Nanobody variants against a bacterial thioredoxin family protein

The target was a bacterial thioredoxin family protein, or possibly one domain of it: MPPTVELLLWSGCPSHERAREQLAGVMAELGLDPASVTERAVESDEEAGRLGFVGSPTVLVDGRDAVDSAGAPAALTCRLYRRRDGSPSPLPDTEDLREALARAIDSEGDSQ

The starting nanobody, numbered sequentially and not by an antibody scheme, was: DVQLVESGGGLVQAGGSLRLSCAASGFTFSDYSTYWGRQAPGKGREWVSGIFASEDTKYYADSVKGRFTISRDNAKNTLYLQMNNLKPEDTALYYCARGEKGRRLLGYWGQGTQVTVSS

Modelled complex:
């Protein structure tokens, strides 16, 4: 089965369109249909706690955060990612996202 | 049978423009997301652009953003790629592809259409 991909967003953060575009491009390059992404708005502290939402945007692959959150607590906040070149970004490093999705695809291919 | 047939490629000078078409048949075109990819000599297949089915949401690879525009005409079952300010690096065989209802893209289909950008 192809991986389940969810995009969790909080309306307080400005990077939603960029996040959608990045995720779509990475998925398409891996042969996954970007239209399969489920978007979820996270708009309360209760929801954030229940979902383990550590900030916007968050990409879940098979229910697990695609990028290591380093133990960050759940919160309605704008997430700060560190790219592989060391720079801060409101979006995950594209290669980290690609590797998380690729690992999920490889697990699917090994199922029997 | 699902068919996707690309056309509109050709030889063009750097800085020029081309418009590619992908004629679709054998499925309900408006129900599926559709995508452009390309393959240059000696390189792997690269994703170029895509458009979501009902919302016409468009997204682009960084290498083409600002220069290429994806669109489609659901009444004509046709996907388009308007390519402006073409560069030699855009030289490739261009393919269109269709999503599989929320799962995988089936591989790029069709023969592709060759775009060659000369200096």
């Amino acid at each position: 089965m192809p991986p389940t991909v969810e995009l969790l967003l909080w309306s307080g953060c400005p990077s939603h369109e960029r996040a959608r575009e990045q995720l779509a491009g990475v998925m398409a390059e891996l042969g996954l249909d970007p239209a399969s992404v489920t978007e979820r708005a996270v708009e309360s502290d209760e929801e954030a706690g229940r979902l383990g939402f550590v900030g916007s945007p968050t990409v879940l692959v098979d229910g697990r955060d695609a990028v290591d959150s380093a133990g960050a607590p759940a919160a309605l906040t704008c997430r700060l990612y560190r790219r592989r070149d060391g720079s801060p970004s409101p979006l995950p490093d594209t290669e980290d996202l690609r590797e998380a999705l690729a690992r999920a695809i490889d697990s699917e291919g090994d199922s029997q | 049978d699902v068919q996707l047939v690309e056309s509109g490629g050709g030889l063009v000078q750097a800085g020029g423009s081309l418009r590619l078409s992908c004629a679709a048949s054998g499925f309900t075109f408006s129900d599926y997301s559709t995508y452009w990819g390309r393959q240059a000599p000696g390189k792997g297949r690269e994703w170029v652009s895509g458009i979501f089915a009902s919302e016409d949401t468009k997204y682009y690879a960084d290498s083409v953003k600002g220069r290429f525009t994806i669109s489609r005409d659901n009444a004509k079952n046709t996907l388009y790629l308007q390519m402006n300010n073409l560069k030699p690096e855009d030289t490739a065989l261009y393919y269109c592809a269709r999503g599989e209802k929320g799962r995988r893209l089936l591989g790029y289909w069709g023969q592709g259409t060759q775009v060659t950008v000369s200096s």

All structures and outcomes described here were predicted by computation, and none was checked in the laboratory.

G107D, in the binder's CDR3, was predicted to boost binding greatly and gave the new working design. Neither glycine nor aspartate made a lasting contact with the target, but the pose shifted. Binder R104 took over from R103 in hydrogen bonding to the backbone of target P2 and D33. Binder L106 replaced L105 against target A28 and in a backbone hydrogen bond with target G31, while binder Y35 gained a bond to the backbone of target A35. Removing a flexible glycine may have favored this one-residue slip of the loop.

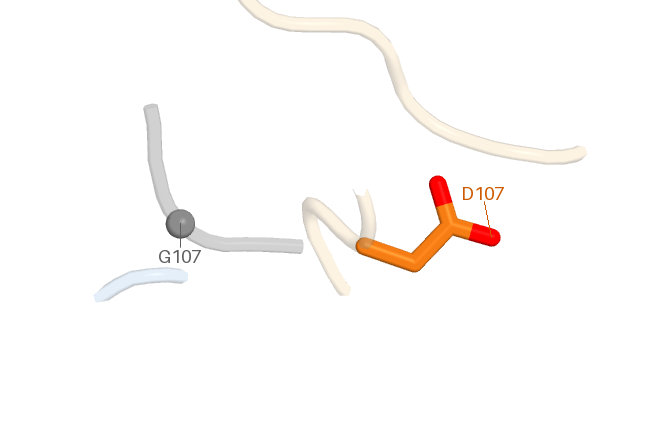
G107D, with the old binder laid onto the new pose, the old residue gray and the new one orange; target residues, blue in close-ups, are too distant to appear here. Each close-up shows one of several predicted models, with close polar atoms joined by dashes; the text counts only contacts that most of the models share.

L106W, also in CDR3, was predicted to destabilize the complex severely. The leucine had rested against target A28, G31, L32 and D33, where a helix runs into a loop, with its backbone bonded to G31. With tryptophan, the binder could not be placed reliably. The large, rigid indole probably did not fit a site where the two backbones came so close.

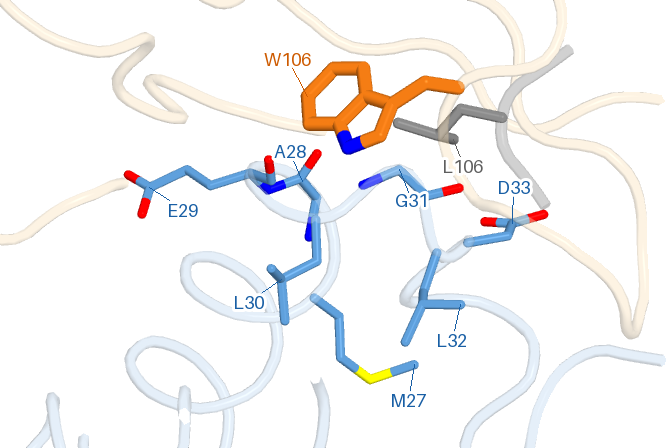
L106W laid onto the earlier design's pose, beside target residues M27 through D33.

The double mutant S33Y+R103F underperformed in silico. Binder S33, in CDR1, had only grazed target D33 and A35, and R103, in CDR3, had grazed target P2. The mutant adopted a different pose, in which the tyrosine hydrogen bonded to the backbone of target A28 and lay against G31, while the phenylalanine just reached target I105. The new arrangement was apparently less favorable, though either aromatic could have caused it.

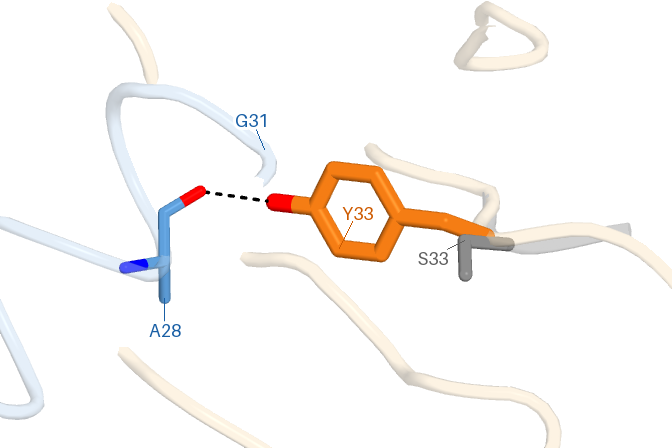
S33Y with target A28 and G31, the old binder laid onto the new pose.

With G99L, near the start of CDR3, the nanobody was expected to be a far weaker binder. The glycine had made only glancing contact with target D33, and the mutant had no dependable pose. A bulky hydrocarbon side chain may have crowded that aspartate and its polar partners, or disturbed the shape of the binder's loop.

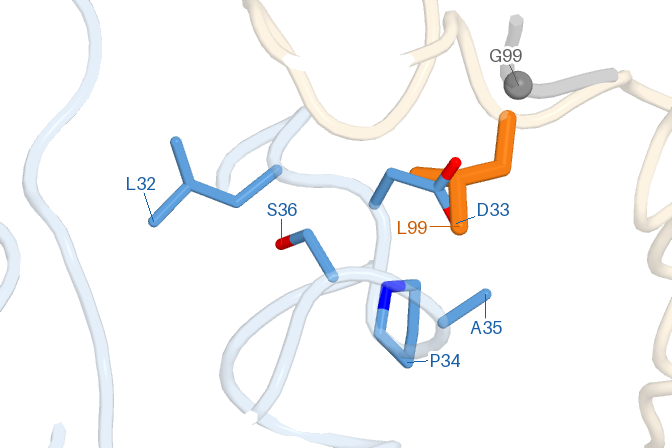
G99L superimposed on the earlier design's pose, with target L32, D33, P34, A35 and S36.

E100Q+L106N, a pair of CDR3 changes, was predicted to impair binding sharply. Binder E100 had been in marginal contact with target D33, whereas L106 had covered the patch around target A28 and G31. No trustworthy complex emerged for the mutant. Exchanging that leucine for a polar amide seemed the likelier cause, since it removed hydrophobic surface, but the two changes were not separated.

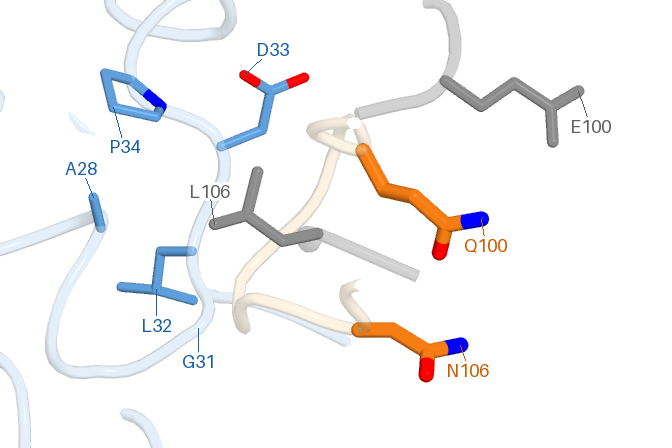
L106N and E100Q laid onto the earlier design's pose, near target A28, G31, L32, D33 and P34.

F52N+L106I was predicted to diminish binding. In CDR2, the ring of binder F52 had lain against target P34 and A35, and asparagine kept no consistent contact there. Isoleucine at binder position 106 retained the leucine's neighbors and its backbone bond to target G31. The visible loss was therefore at position 52, although a cost from isoleucine's different branching could not be excluded.

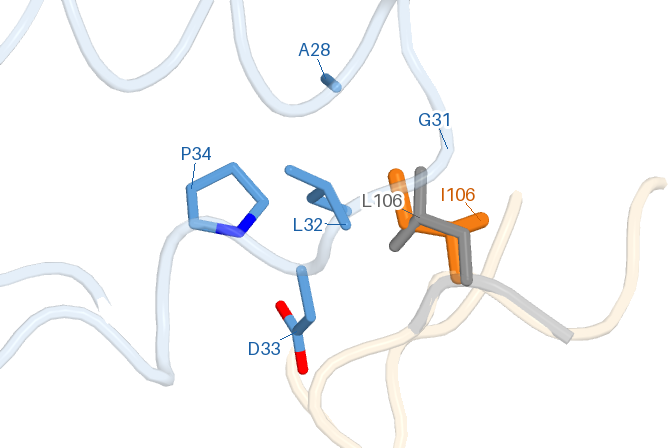
L106I among target A28, G31, L32, D33 and P34.

The CDR3 mutant G99S+R103K underperformed the working design in silico. The serine pressed against target D33 and hydrogen bonded to it, while the lysine, like the arginine before it, only brushed target P2. Elsewhere, binder L106 lost its contact with target L32. The added hydrogen bond may have come at the expense of the loop's fit, but neither change could be blamed alone.

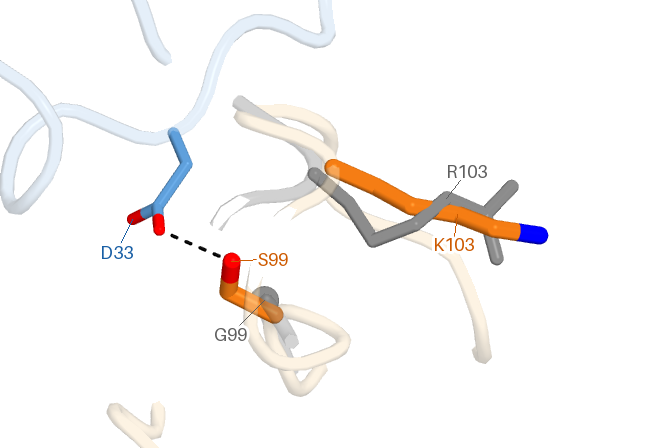
G99S and R103K, shown with target D33.

Y59H+R103T was predicted to improve binding, and both changes entered the working design. Binder Y59, in CDR2, had leaned on target R20 and E21, and the smaller histidine made only light contact with E17 and E21 on the same helix. Threonine at binder position 103 remained at the fringe of target P2. Histidine may have suited this acidic surface better, but the contacts neither explained the gain nor showed which change produced it.

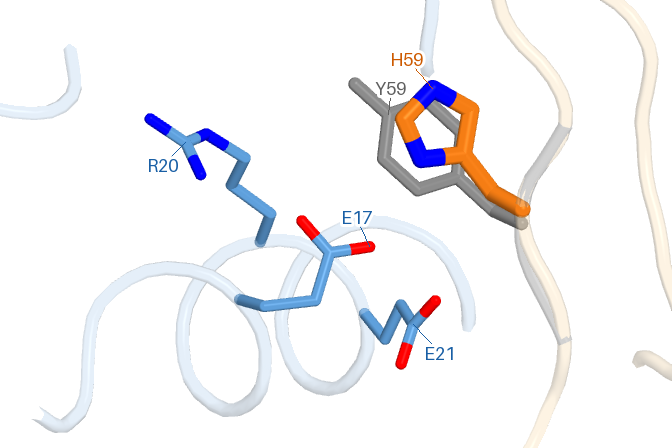
Y59H next to target E17, R20 and E21.

F52D was predicted to destabilize the complex to a large degree. The binder's phenylalanine had covered the nonpolar side chains of target P34 and A35, and with aspartate no credible pose was found. A carboxylate is costly to bury against such a surface, and repulsion from nearby target D33 may have added to the penalty.

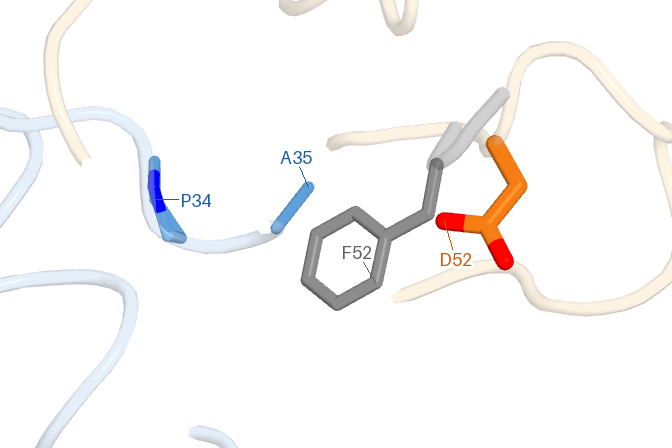
F52D overlaid on the earlier design's pose, with target P34 and A35.

E100N outperformed the working design in silico and was carried forward. Where the glutamate had merely skirted target D33, the asparagine hydrogen bonded to it through its own backbone. Binder H59 also settled against target E21. Because the new bond came from the main chain, the side chain's role was probably indirect: removing a negative charge may have let CDR3 approach the aspartate more easily.

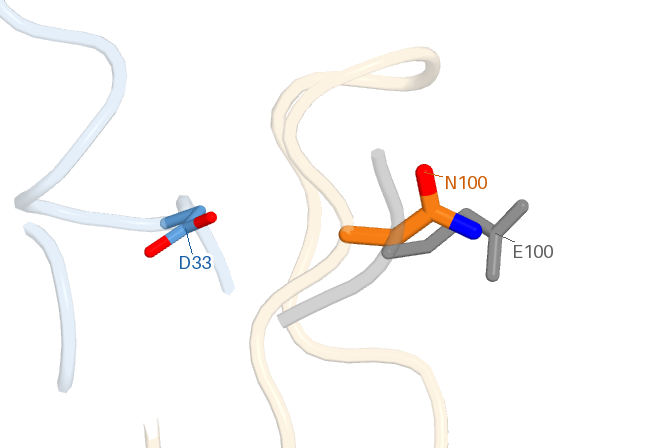
E100N alongside target D33.

Combining S33Y+L106I gave what was expected to be a much weaker binder. In the working design, S33 lay at the edge of target D33 and A35, and L106 occupied its patch around target A28 and G31. The mutant could not be positioned with any certainty. Each change had already appeared in an unfavorable pair, so both were suspect, but neither was tried alone.

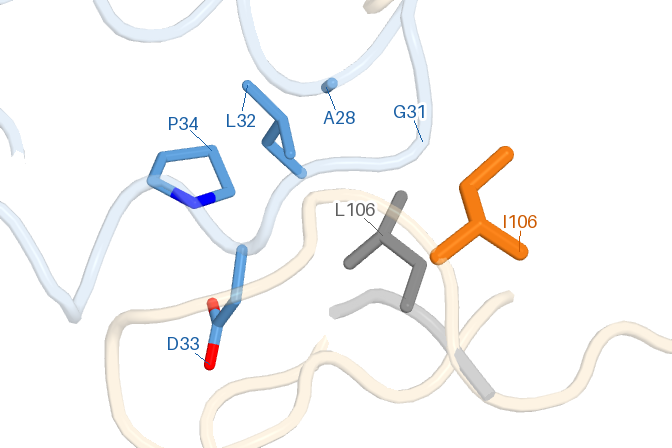
L106I laid onto the earlier design's pose, with target A28, G31, L32, D33 and P34.

G102L+L106K, both in CDR3, was predicted to diminish binding drastically. Binder G102 had no persistent target contact, in contrast to the closely fitted L106, and the mutant yielded no reliable pose. Lysine would have put a charge where leucine had met target A28 and L32, which plausibly accounted for the loss. Replacing the glycine could also have strained the loop.

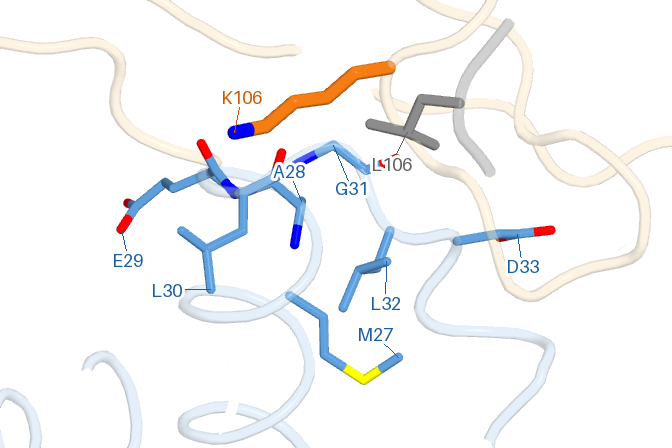
L106K superimposed on the earlier design's pose, beside target M27 through D33.

R104W, in CDR3, was predicted to impair binding. The arginine had hydrogen bonded to the backbone of target P2 and P3 and lain against P2 and S36. Tryptophan kept the S36 contact and the main-chain bond with target D33, but gave up the hold on the target's N-terminal segment. Binder W47 also lost contact with target E21. An indole probably could not replace a long, flexible side chain able to donate hydrogen bonds to several carbonyls.

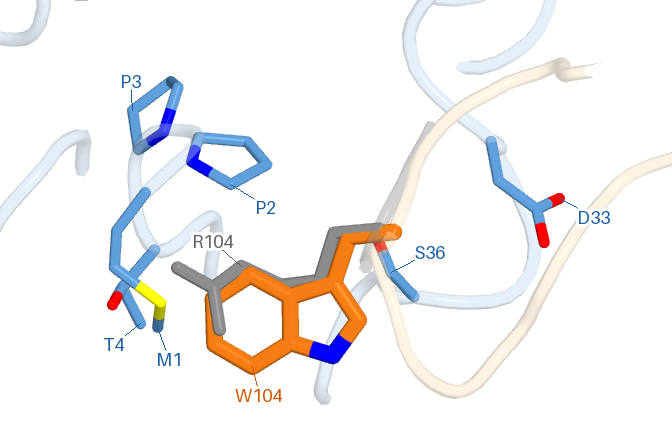
R104W with target M1, P2, P3, T4, D33 and S36.

L105I, at the next CDR3 position, left predicted binding essentially unchanged, and the working design kept its leucine. Both side chains rested against target P2. This contact appeared to accept either shape of aliphatic side chain.

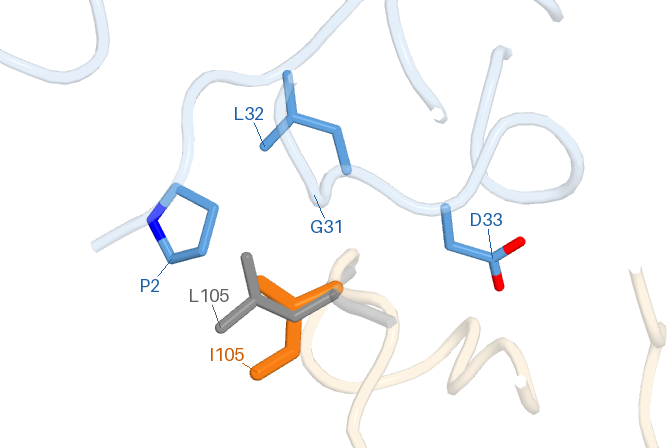
L105I near target P2, G31, L32 and D33.

F52N on its own underperformed in silico. The contact with target P34 and A35 disappeared again, and binder W47 no longer met target E21. A new hydrogen bond from binder S33 to target D33 and a contact between binder H59 and target R20 evidently did not compensate. The result suggested that F52N could have been enough to explain the earlier loss with F52N+L106I.

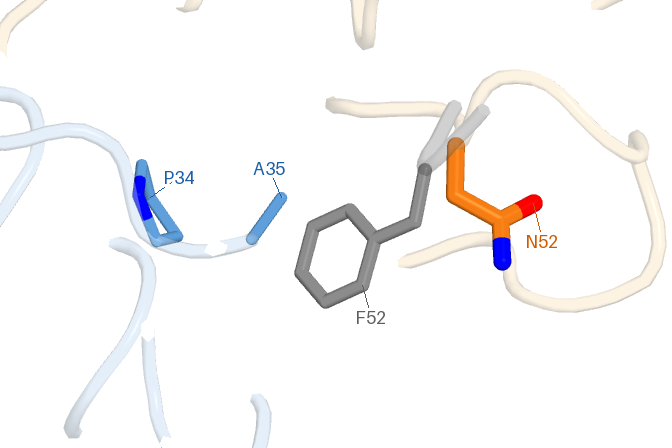
F52N beside target P34 and A35.

F52W was expected to bind about as well as the working design and was not retained. The tryptophan preserved the contacts with target P34 and A35 and also reached A24, while binder R104 gained a contact with target T4. Set against the asparagine and aspartate mutants, this implied that covering the nonpolar patch mattered, and that a larger ring added little.

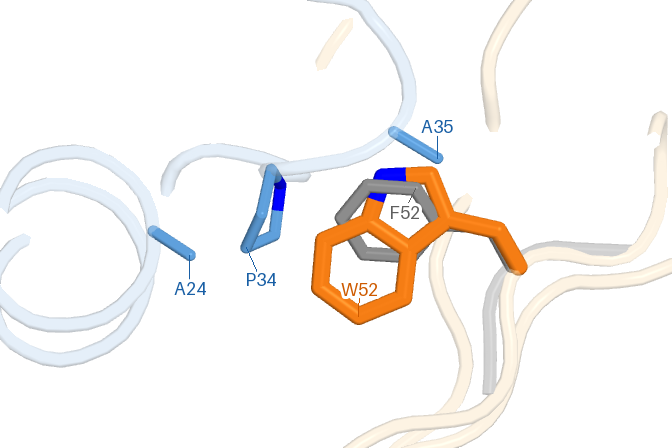
F52W with target A24, P34 and A35.

The best design overall carried Y59H+E100N+R103T+G107D. It was predicted to bind far more strongly than the starting nanobody, and its interface was modelled with confidence.

Its sequence was: DVQLVESGGGLVQAGGSLRLSCAASGFTFSDYSTYWGRQAPGKGREWVSGIFASEDTKHYADSVKGRFTISRDNAKNTLYLQMNNLKPEDTALYYCARGNKGTRLLDYWGQGTQVTVSS

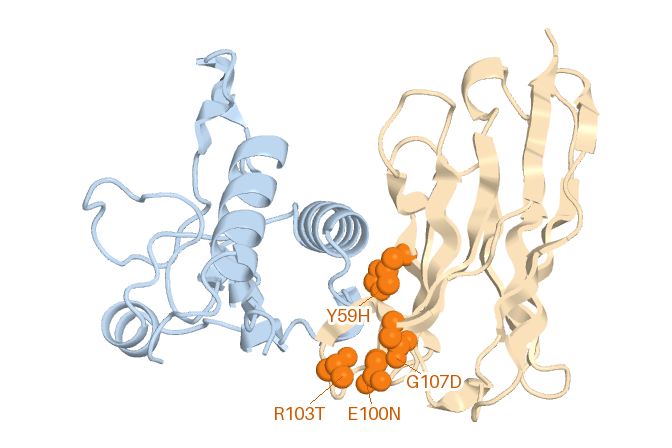
The whole final complex, with the target pale blue, the binder pale orange and the side chains that differ from the start as orange spheres.

The predictions favored a binder whose CDR3 lay closely along the target loop at G31 to D33, held by backbone hydrogen bonds from N100, R104 and L106 and supported by Y35 in CDR1. Leucine was the safest choice at binder position 106: tryptophan was strongly disfavored, and every pair containing asparagine, lysine or isoleucine there also lost ground. Position 104 did better with arginine, which reached the target's N-terminal backbone, than with tryptophan. Position 52 called for an aromatic ring over target P34 and A35, and position 105 accepted leucine or isoleucine against target P2.

Around that core, the predictions preferred glycine at binder position 99, neutral asparagine over glutamate at 100, and aspartate over glycine at 107, even without a direct contact. Along the target helix, binder H59, which arrived together with T103, hydrogen bonded to E17 in the final model. The binder's framework also took part, though it was never varied: W47 spanned target E21 to E29, R45 bonded to the backbone of E29, and K65 formed a salt bridge with E21. The clearest things to avoid were added bulk at binder positions 99 and 106, and a small polar or acidic side chain at 52.